The target is a nucleoid-associated protein of the YbaB/EbfC family, from Nocardia.

Target sequence: MNQAMDELEARANRTLNRLRDLADQMAEVRVRETSSDGAITVVVDGNGTLQDLTLSTAIAKLTPAEFERVLVGTAGRAAQRAFAERGDLVNAFNEELRE

Starting minibinder sequence: SSSEEIQELIEDYAEELVSERLRRSGGRLSKDQRRQIWDQIRSAALRLIAADGGTVRISKKLADLIQAAILLSLASR

A model of the two together, with the target as the first chain:
Amino acid sequence: MNQAMDELEARANRTLNRLRDLADQMAEVRVRETSSDGAITVVVDGNGTLQDLTLSTAIAKLTPAEFERVLVGTAGRAAQRAFAERGDLVNAFNEELRE
Amino acid sequence: SSSEEIQELIEDYAEELVSERLRRSGGRLSKDQRRQIWDQIRSAALRLIAADGGTVRISKKLADLIQAAILLSLASR
């Protein structure tokens, strides 16, 4: 009775620790992308949310429409990579759970 | 420092202008509203770069507005 409950509790605690590790890893995801002309660098988190944005004088050569397109495109590429990295973390977590 | 104060003033002014345009749009952007918002963001960035003398790292406050503008641009496709 007590040994079975202890083993169940131990298994539950290991799963909770792995969930905490996954949450920490996902919170640490950061992806950096730079536009081809070097004018725009973005950093996004695992949700694709903009964390940092660096702009240079090269943006002066862009029209407002071009600026929008380049910045949105750069952020989009960063977000897609962030989603892929997050997916890899989830896949690794699921592999651990098979044990 | 006075450089940090100038940057904050430029960012606060840009935030006010961009926020007003987003509020007037009602959450969707016409072609003209989108161009106006992105022109304001670009103009604010150039003013920050000129004040700081090179590349500029955008503050979190302005970055959050740019995030909202990015999402609205994607939604309008």

All structures and effects on binding described here come from computer prediction, not from laboratory measurement.

Is predicted binding impaired by changing the binder's L74 to phenylalanine, L74F? Yes, severely. From the binder's third helix, both side chains rest against the target's V72. Elsewhere, binder R42 loses contact with target P64, and binder R57 no longer lies closely against target D52. The larger ring may shift how the binder sits, though the contacts hardly explain so large a drop.

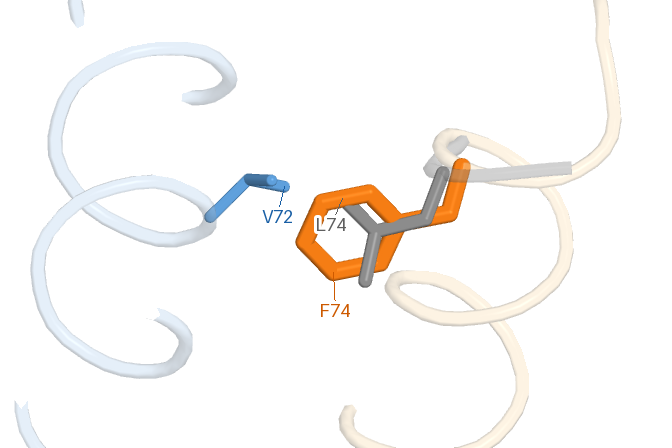
L74F beside target V72, with the old side chain gray, the new one orange and the target blue. Each close-up shows one of several predicted models, with close polar atoms joined by dashes; the description keeps to bonds found in a majority of the models.

Is the I41V variant predicted to be better, worse or tied? Much worse. Valine, in the second helix, still meets target F67 as isoleucine does, but binder W38 and R42 lose touch with target V72 and P64, respectively. Being one carbon shorter, it may fill this hydrophobic spot less snugly.

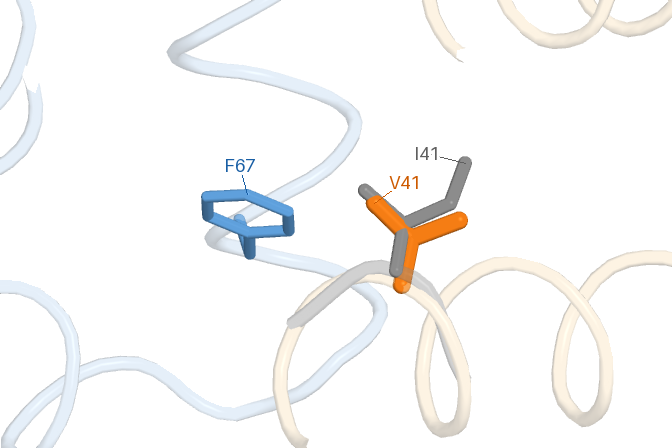
I41V with target F67.

Does the variant with I41W and S73T lose predicted affinity? Yes, a great deal. The bulky tryptophan only grazes target F67, while position 73, in the third helix, trades a hydrogen bond to target E68 for contact with V72. Binder R42 also loses its bond to the backbone of target A60, and binder I66 leaves target L71. Either change could be responsible, although both results at position 41 suggest a close fit around isoleucine.

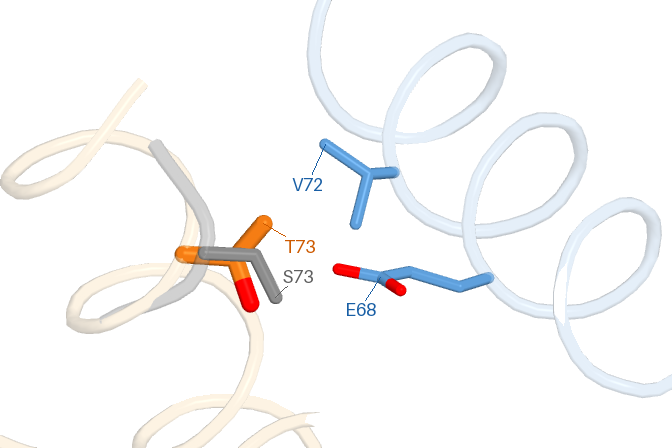
S73T with target E68 and V72.

Is the design with I49R and I58S expected to bind less well than the best design so far, still the starting one? Yes, far less well. In the second helix, I49 nestles among target L55, S56, T57 and I59, whereas arginine reaches only T57. In the following loop, serine at 58 keeps the backbone hydrogen bond to target L53 but gives up contact with L55. Both changes remove hydrophobic cover from target L55, a plausible cause of the drop.

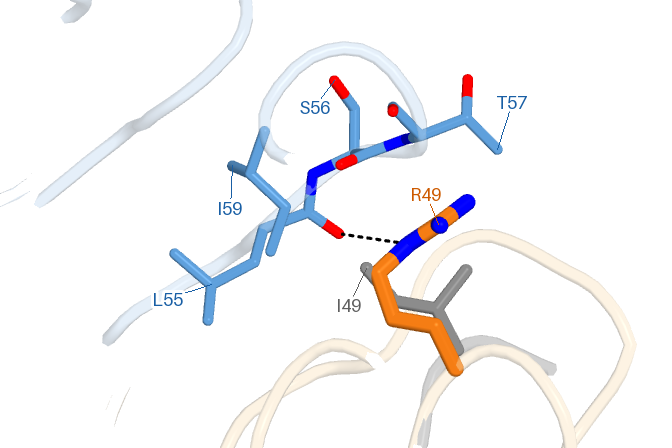
I49R with target L55, S56, T57 and I59.

What is the predicted outcome of R42M? A large reduction in binding. From the second helix, arginine hydrogen-bonds to the backbone of target A60 and L62 and lies against P64 and F67. With methionine, the binder cannot be placed reliably, so no new contacts can be read. Its side chain cannot donate hydrogen bonds, which suggests that nonpolar bulk is not enough here.

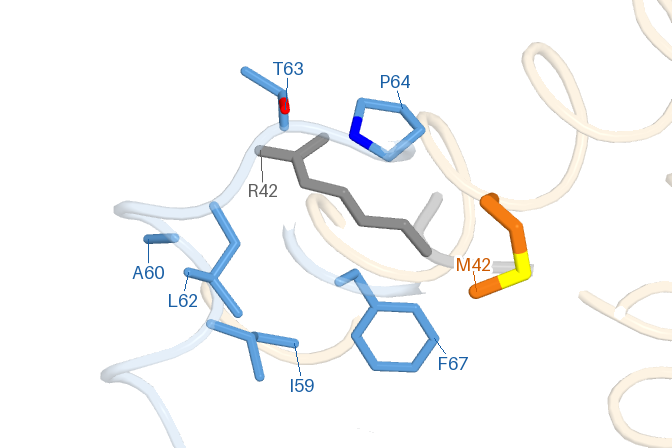
R42M with target I59, A60, L62, T63, P64 and F67.

Is the pairing of I37M and A45G predicted to be beneficial, detrimental or neutral? Neutral, and it is not kept. Both sit in the second helix, where position 37 makes no consistent target contact and position 45 only brushes target L55 and I59, before and after. Binder W38 loses target V72 and its hydrogen bond to E68, and binder R42 loses target P64, so not every lost contact carries a visible cost.

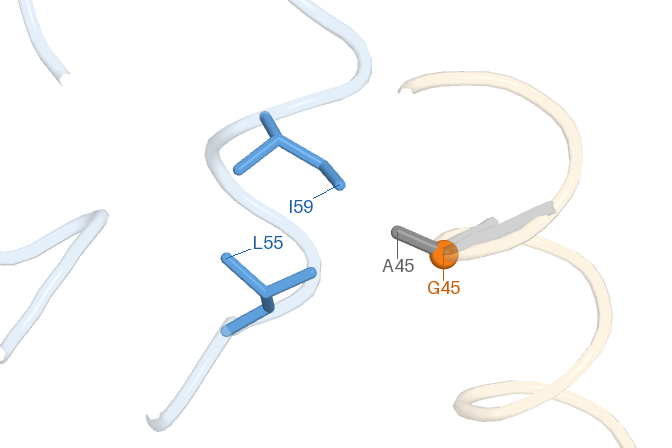
A45G with target L55 and I59.

Does D39E impair modelled binding? No, it is preserved, and with no gain D39 stays. Aspartate and glutamate both lean on target P64 from the second helix. The change keeps the charge, and there seems to be room for the extra carbon.

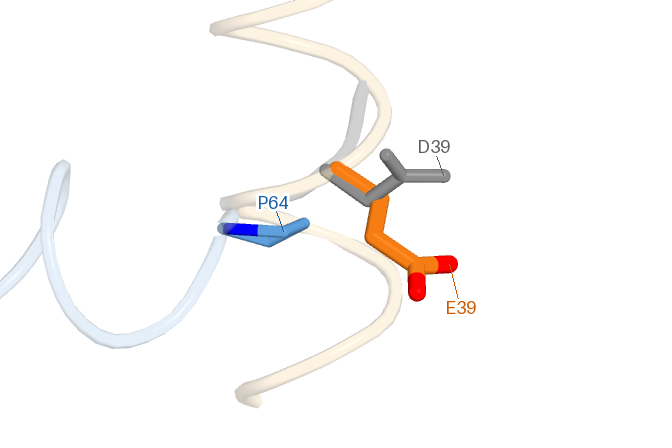
D39E with target P64.

Does the variant with I49N and Q67V come out better, worse or tied in the prediction? Far worse, with no dependable binding arrangement. Polar asparagine replaces the isoleucine that covers target L55 and I59. In the third helix, valine cannot make glutamine's side-chain hydrogen bond to the backbone of target L50. The effects cannot be separated, but this is another poor result with a polar residue at 49.

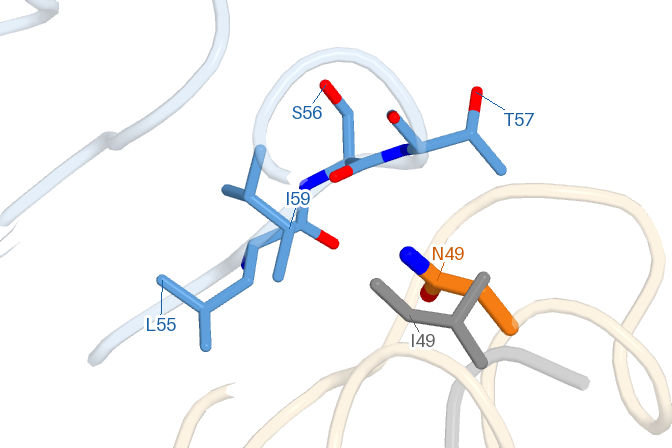
I49N with target L55, S56, T57 and I59.

Is computed affinity lost with R57E and I70L? Yes, much of it. In the binder's loop, R57 forms a salt bridge with target D52; glutamate shares the charge of D52 and merely skims target L53 and T54. In the third helix, I70 touches target L71 and V72, but leucine keeps only V72. Charge repulsion, a poorer hydrophobic fit or both may be at work.

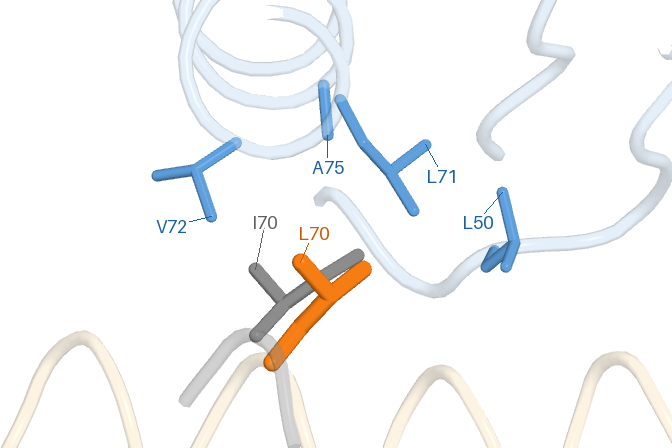
I70L with target L50, L71, V72 and A75.

Is the A63T variant predicted to bind less well than the best design so far? No, it binds better, and A63T is carried forward. Alanine, in the third helix, scarcely reaches target L50, while threonine settles against it. The slightly larger, branched side chain probably fills a gap beside that leucine without disturbing other contacts.

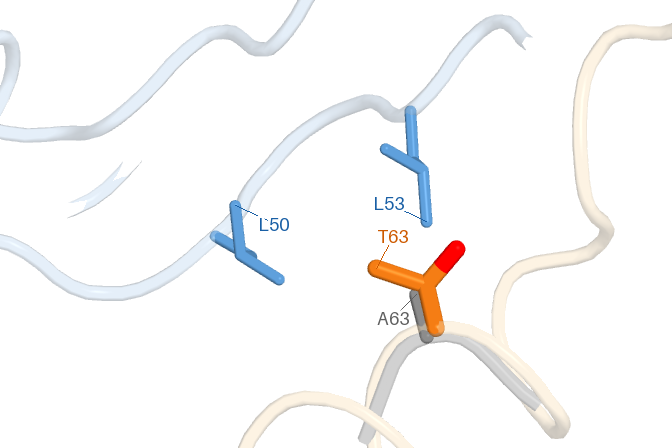
A63T with target L50 and L53.

What do R35M and I66Y do to predicted binding? They bring no meaningful shift, so neither is kept. In the second helix, R35 only grazes target P64 and A65, while methionine rests on A65 and E68. In the third, tyrosine keeps I66's contacts with target L53 and L71 and adds F67. However, binder R34, I41 and R42 lose close contact with target E68, F67 and P64, respectively, so gains and losses may cancel.

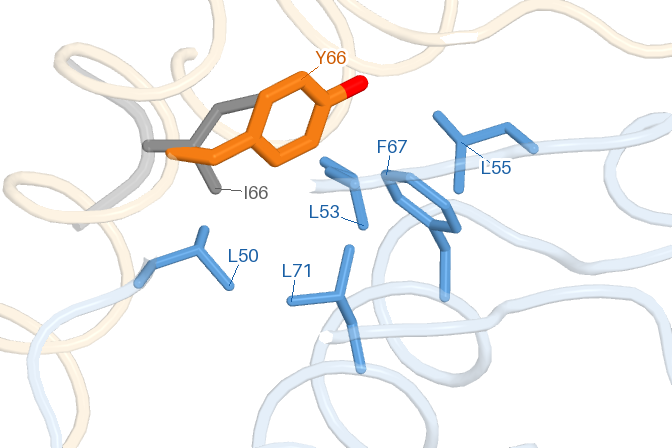
I66Y with target L50, L53, L55, F67 and L71.

Are R34K and I70Y together beneficial, detrimental or neutral in the model? Strongly detrimental. Lysine, in the second helix, retains the salt bridge to target E68 but not arginine's snug fit against it. Tyrosine at 70 keeps target V72 and swaps L71 for A75, while binder W38 and L74 both lose V72. The ring may crowd its neighbors, though neither change is tested alone.

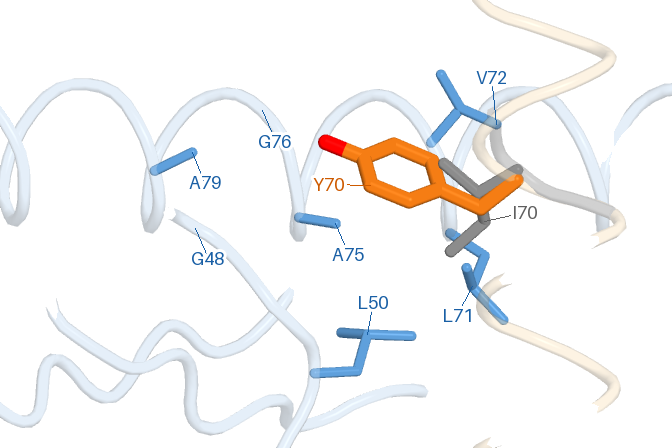
I70Y with target G48, L50, L71, V72, A75, G76 and A79.

Is predicted binding impaired by T55S and R57K? No, it holds about level, and the best design so far stands. Both changes are in the binder's loop. Serine touches target S56 just as threonine does, and lysine keeps both the close contact and the salt bridge with target D52. This fits the idea that position 57 needs positive charge more than arginine itself.

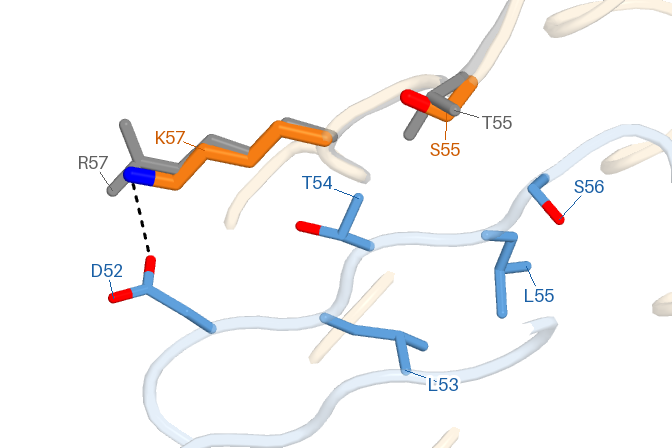
R57K and T55S with target D52, L53, T54, L55 and S56.

Is the variant with R42T and G54V expected to be better, worse or tied? Much worse, and the model finds no trustworthy placement for it. Threonine is probably too short to reach the backbone of target A60 and L62 as arginine does. Valine may also strain the binder's loop, where flexible G54 lies just within reach of target L55 and T57. Either could account for the result.

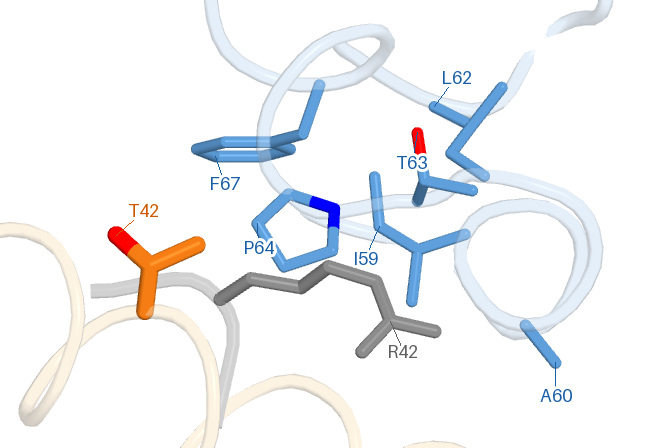
R42T with target I59, A60, L62, T63, P64 and F67.

Does the L46E variant lose predicted affinity? Yes, it does. From the second helix, leucine covers target I59 and A60, while glutamate holds only I59. Placing a charge against these nonpolar residues is likely to be costly, since they cannot replace the water it gives up.

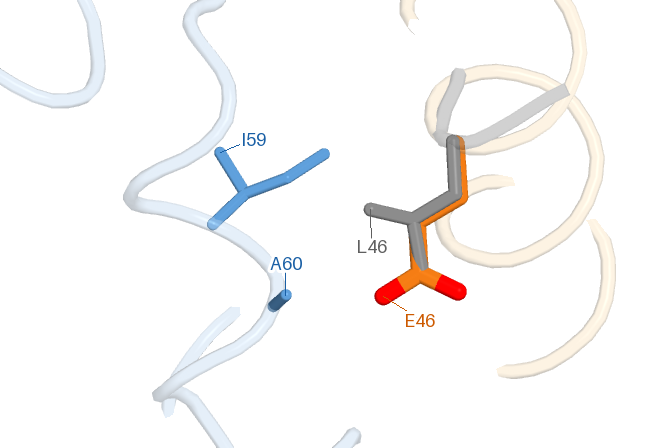
L46E with target I59 and A60.

Do R34K and V56I give weaker modelled binding than the best design so far? Yes, weaker. This time lysine keeps both the salt bridge and the close fit with target E68. In the loop, isoleucine keeps valine's backbone hydrogen bond to target L55. The contacts do not explain the decline; both designs containing R34K fare poorly, but each carries a second change.

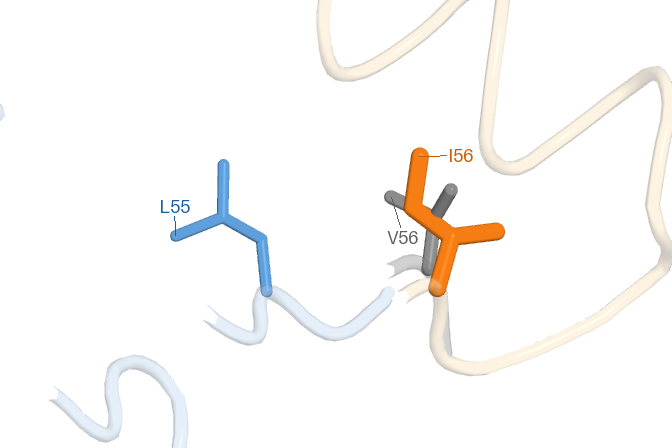
V56I with target L55.

What is the computed effect of D39S on binding? No meaningful shift, so D39 remains. Serine touches target P64 as aspartate does. Together with D39E, this suggests that neither charge nor exact length matters much at this position.

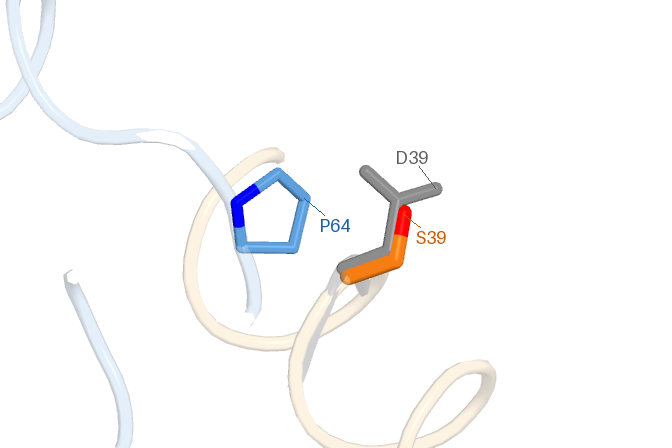
D39S with target P64.

Is Q67H predicted to help, harm or do neither? Neither, and the best design so far is unchanged. Histidine lies against target T49 and L50, as glutamine does in that design, but lacks the hydrogen bond to the L50 backbone. Binder R34 also loosens against target E68, and binder W38 loses target V72. The hydrogen bond appears dispensable, at least with histidine covering the same surface.

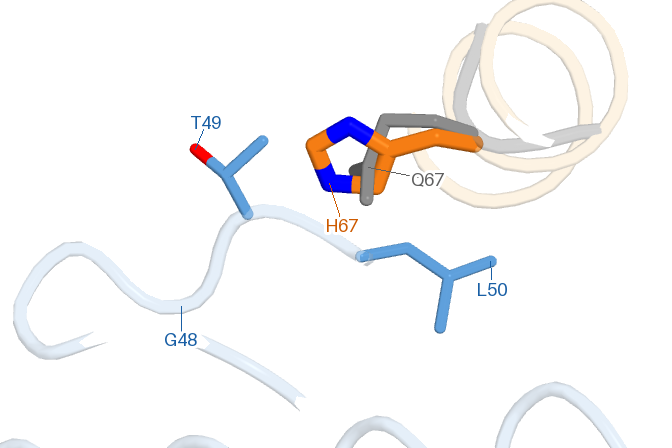
Q67H with target G48, T49 and L50.

Is predicted binding impaired by R42H combined with Q67H? Not at all; it is enhanced, and both changes are kept. Histidine at 42 hydrogen-bonds to the backbone of target I59 and L62, in place of arginine's A60 and L62, and adds T63 to the contacts with P64 and F67. H67 again rests on target T49 and L50, and binder W38 again loses target V72. Since Q67H alone is neutral, the gain probably comes from R42H, at least in this pairing. Unlike methionine or threonine, its ring seems to offer both the hydrogen bonding and the shape this site suits.

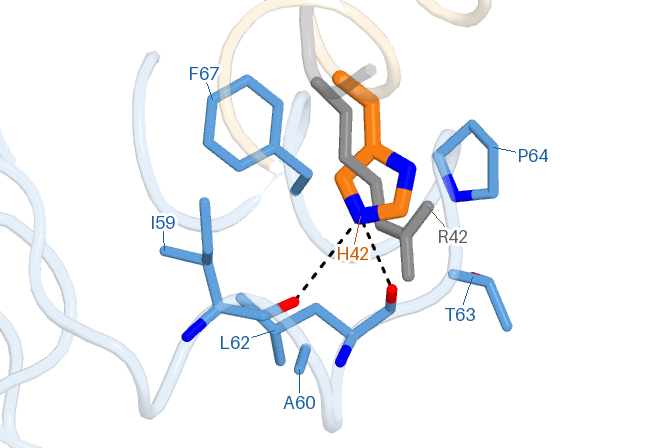
R42H with target I59, A60, L62, T63, P64 and F67.

Which design is best overall? The one carrying R42H, A63T and Q67H, which is predicted to bind far better than the starting design and has a confidently modelled interface.

Final sequence: SSSEEIQELIEDYAEELVSERLRRSGGRLSKDQRRQIWDQIHSAALRLIAADGGTVRISKKLTDLIHAAILLSLASR

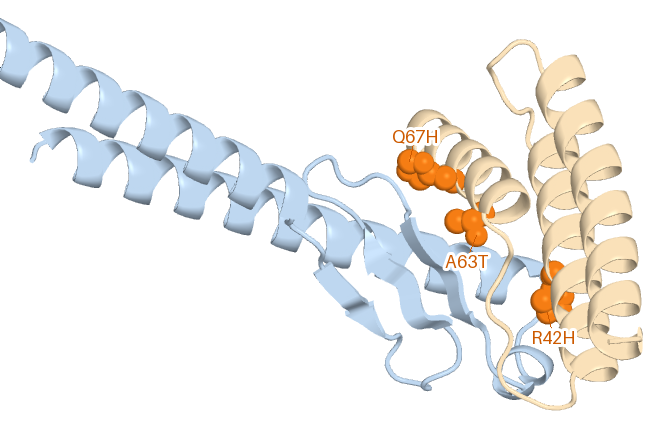
The final complex, with the target pale blue, the binder pale orange and the side chains that differ from the start as orange spheres.

What does this target want from a binder? The predictions favor a side chain at binder position 42 that can hydrogen-bond to the target backbone around L62 while lying against P64 and F67, with histidine ahead of arginine. They also favor closely fitted hydrophobic residues: binder I41 on target F67, L46 on I59 and A60, I49 and I58 around L55, I70 on L71 and V72, and L74 on V72. Threonine at 63 improves the fit against target L50. Binder W38, never varied, spans target F67, E68 and L71.

Among polar contacts, the favored designs keep backbone bonds from binder V56 and I58 to target L55 and L53, a positive residue at 57 facing target D52, and R34 and S73 facing target E68. Position 39 tolerates glutamate or serine, and 67 takes glutamine or histidine. The predictions argue against methionine at 42, valine at 41, phenylalanine at 74 and glutamate at 46. With less certainty, because the changes come in pairs, they also disfavor threonine at 42, polar residues at 49 or 58, a negative charge at 57, leucine at 70 and large rings at 41 or 70.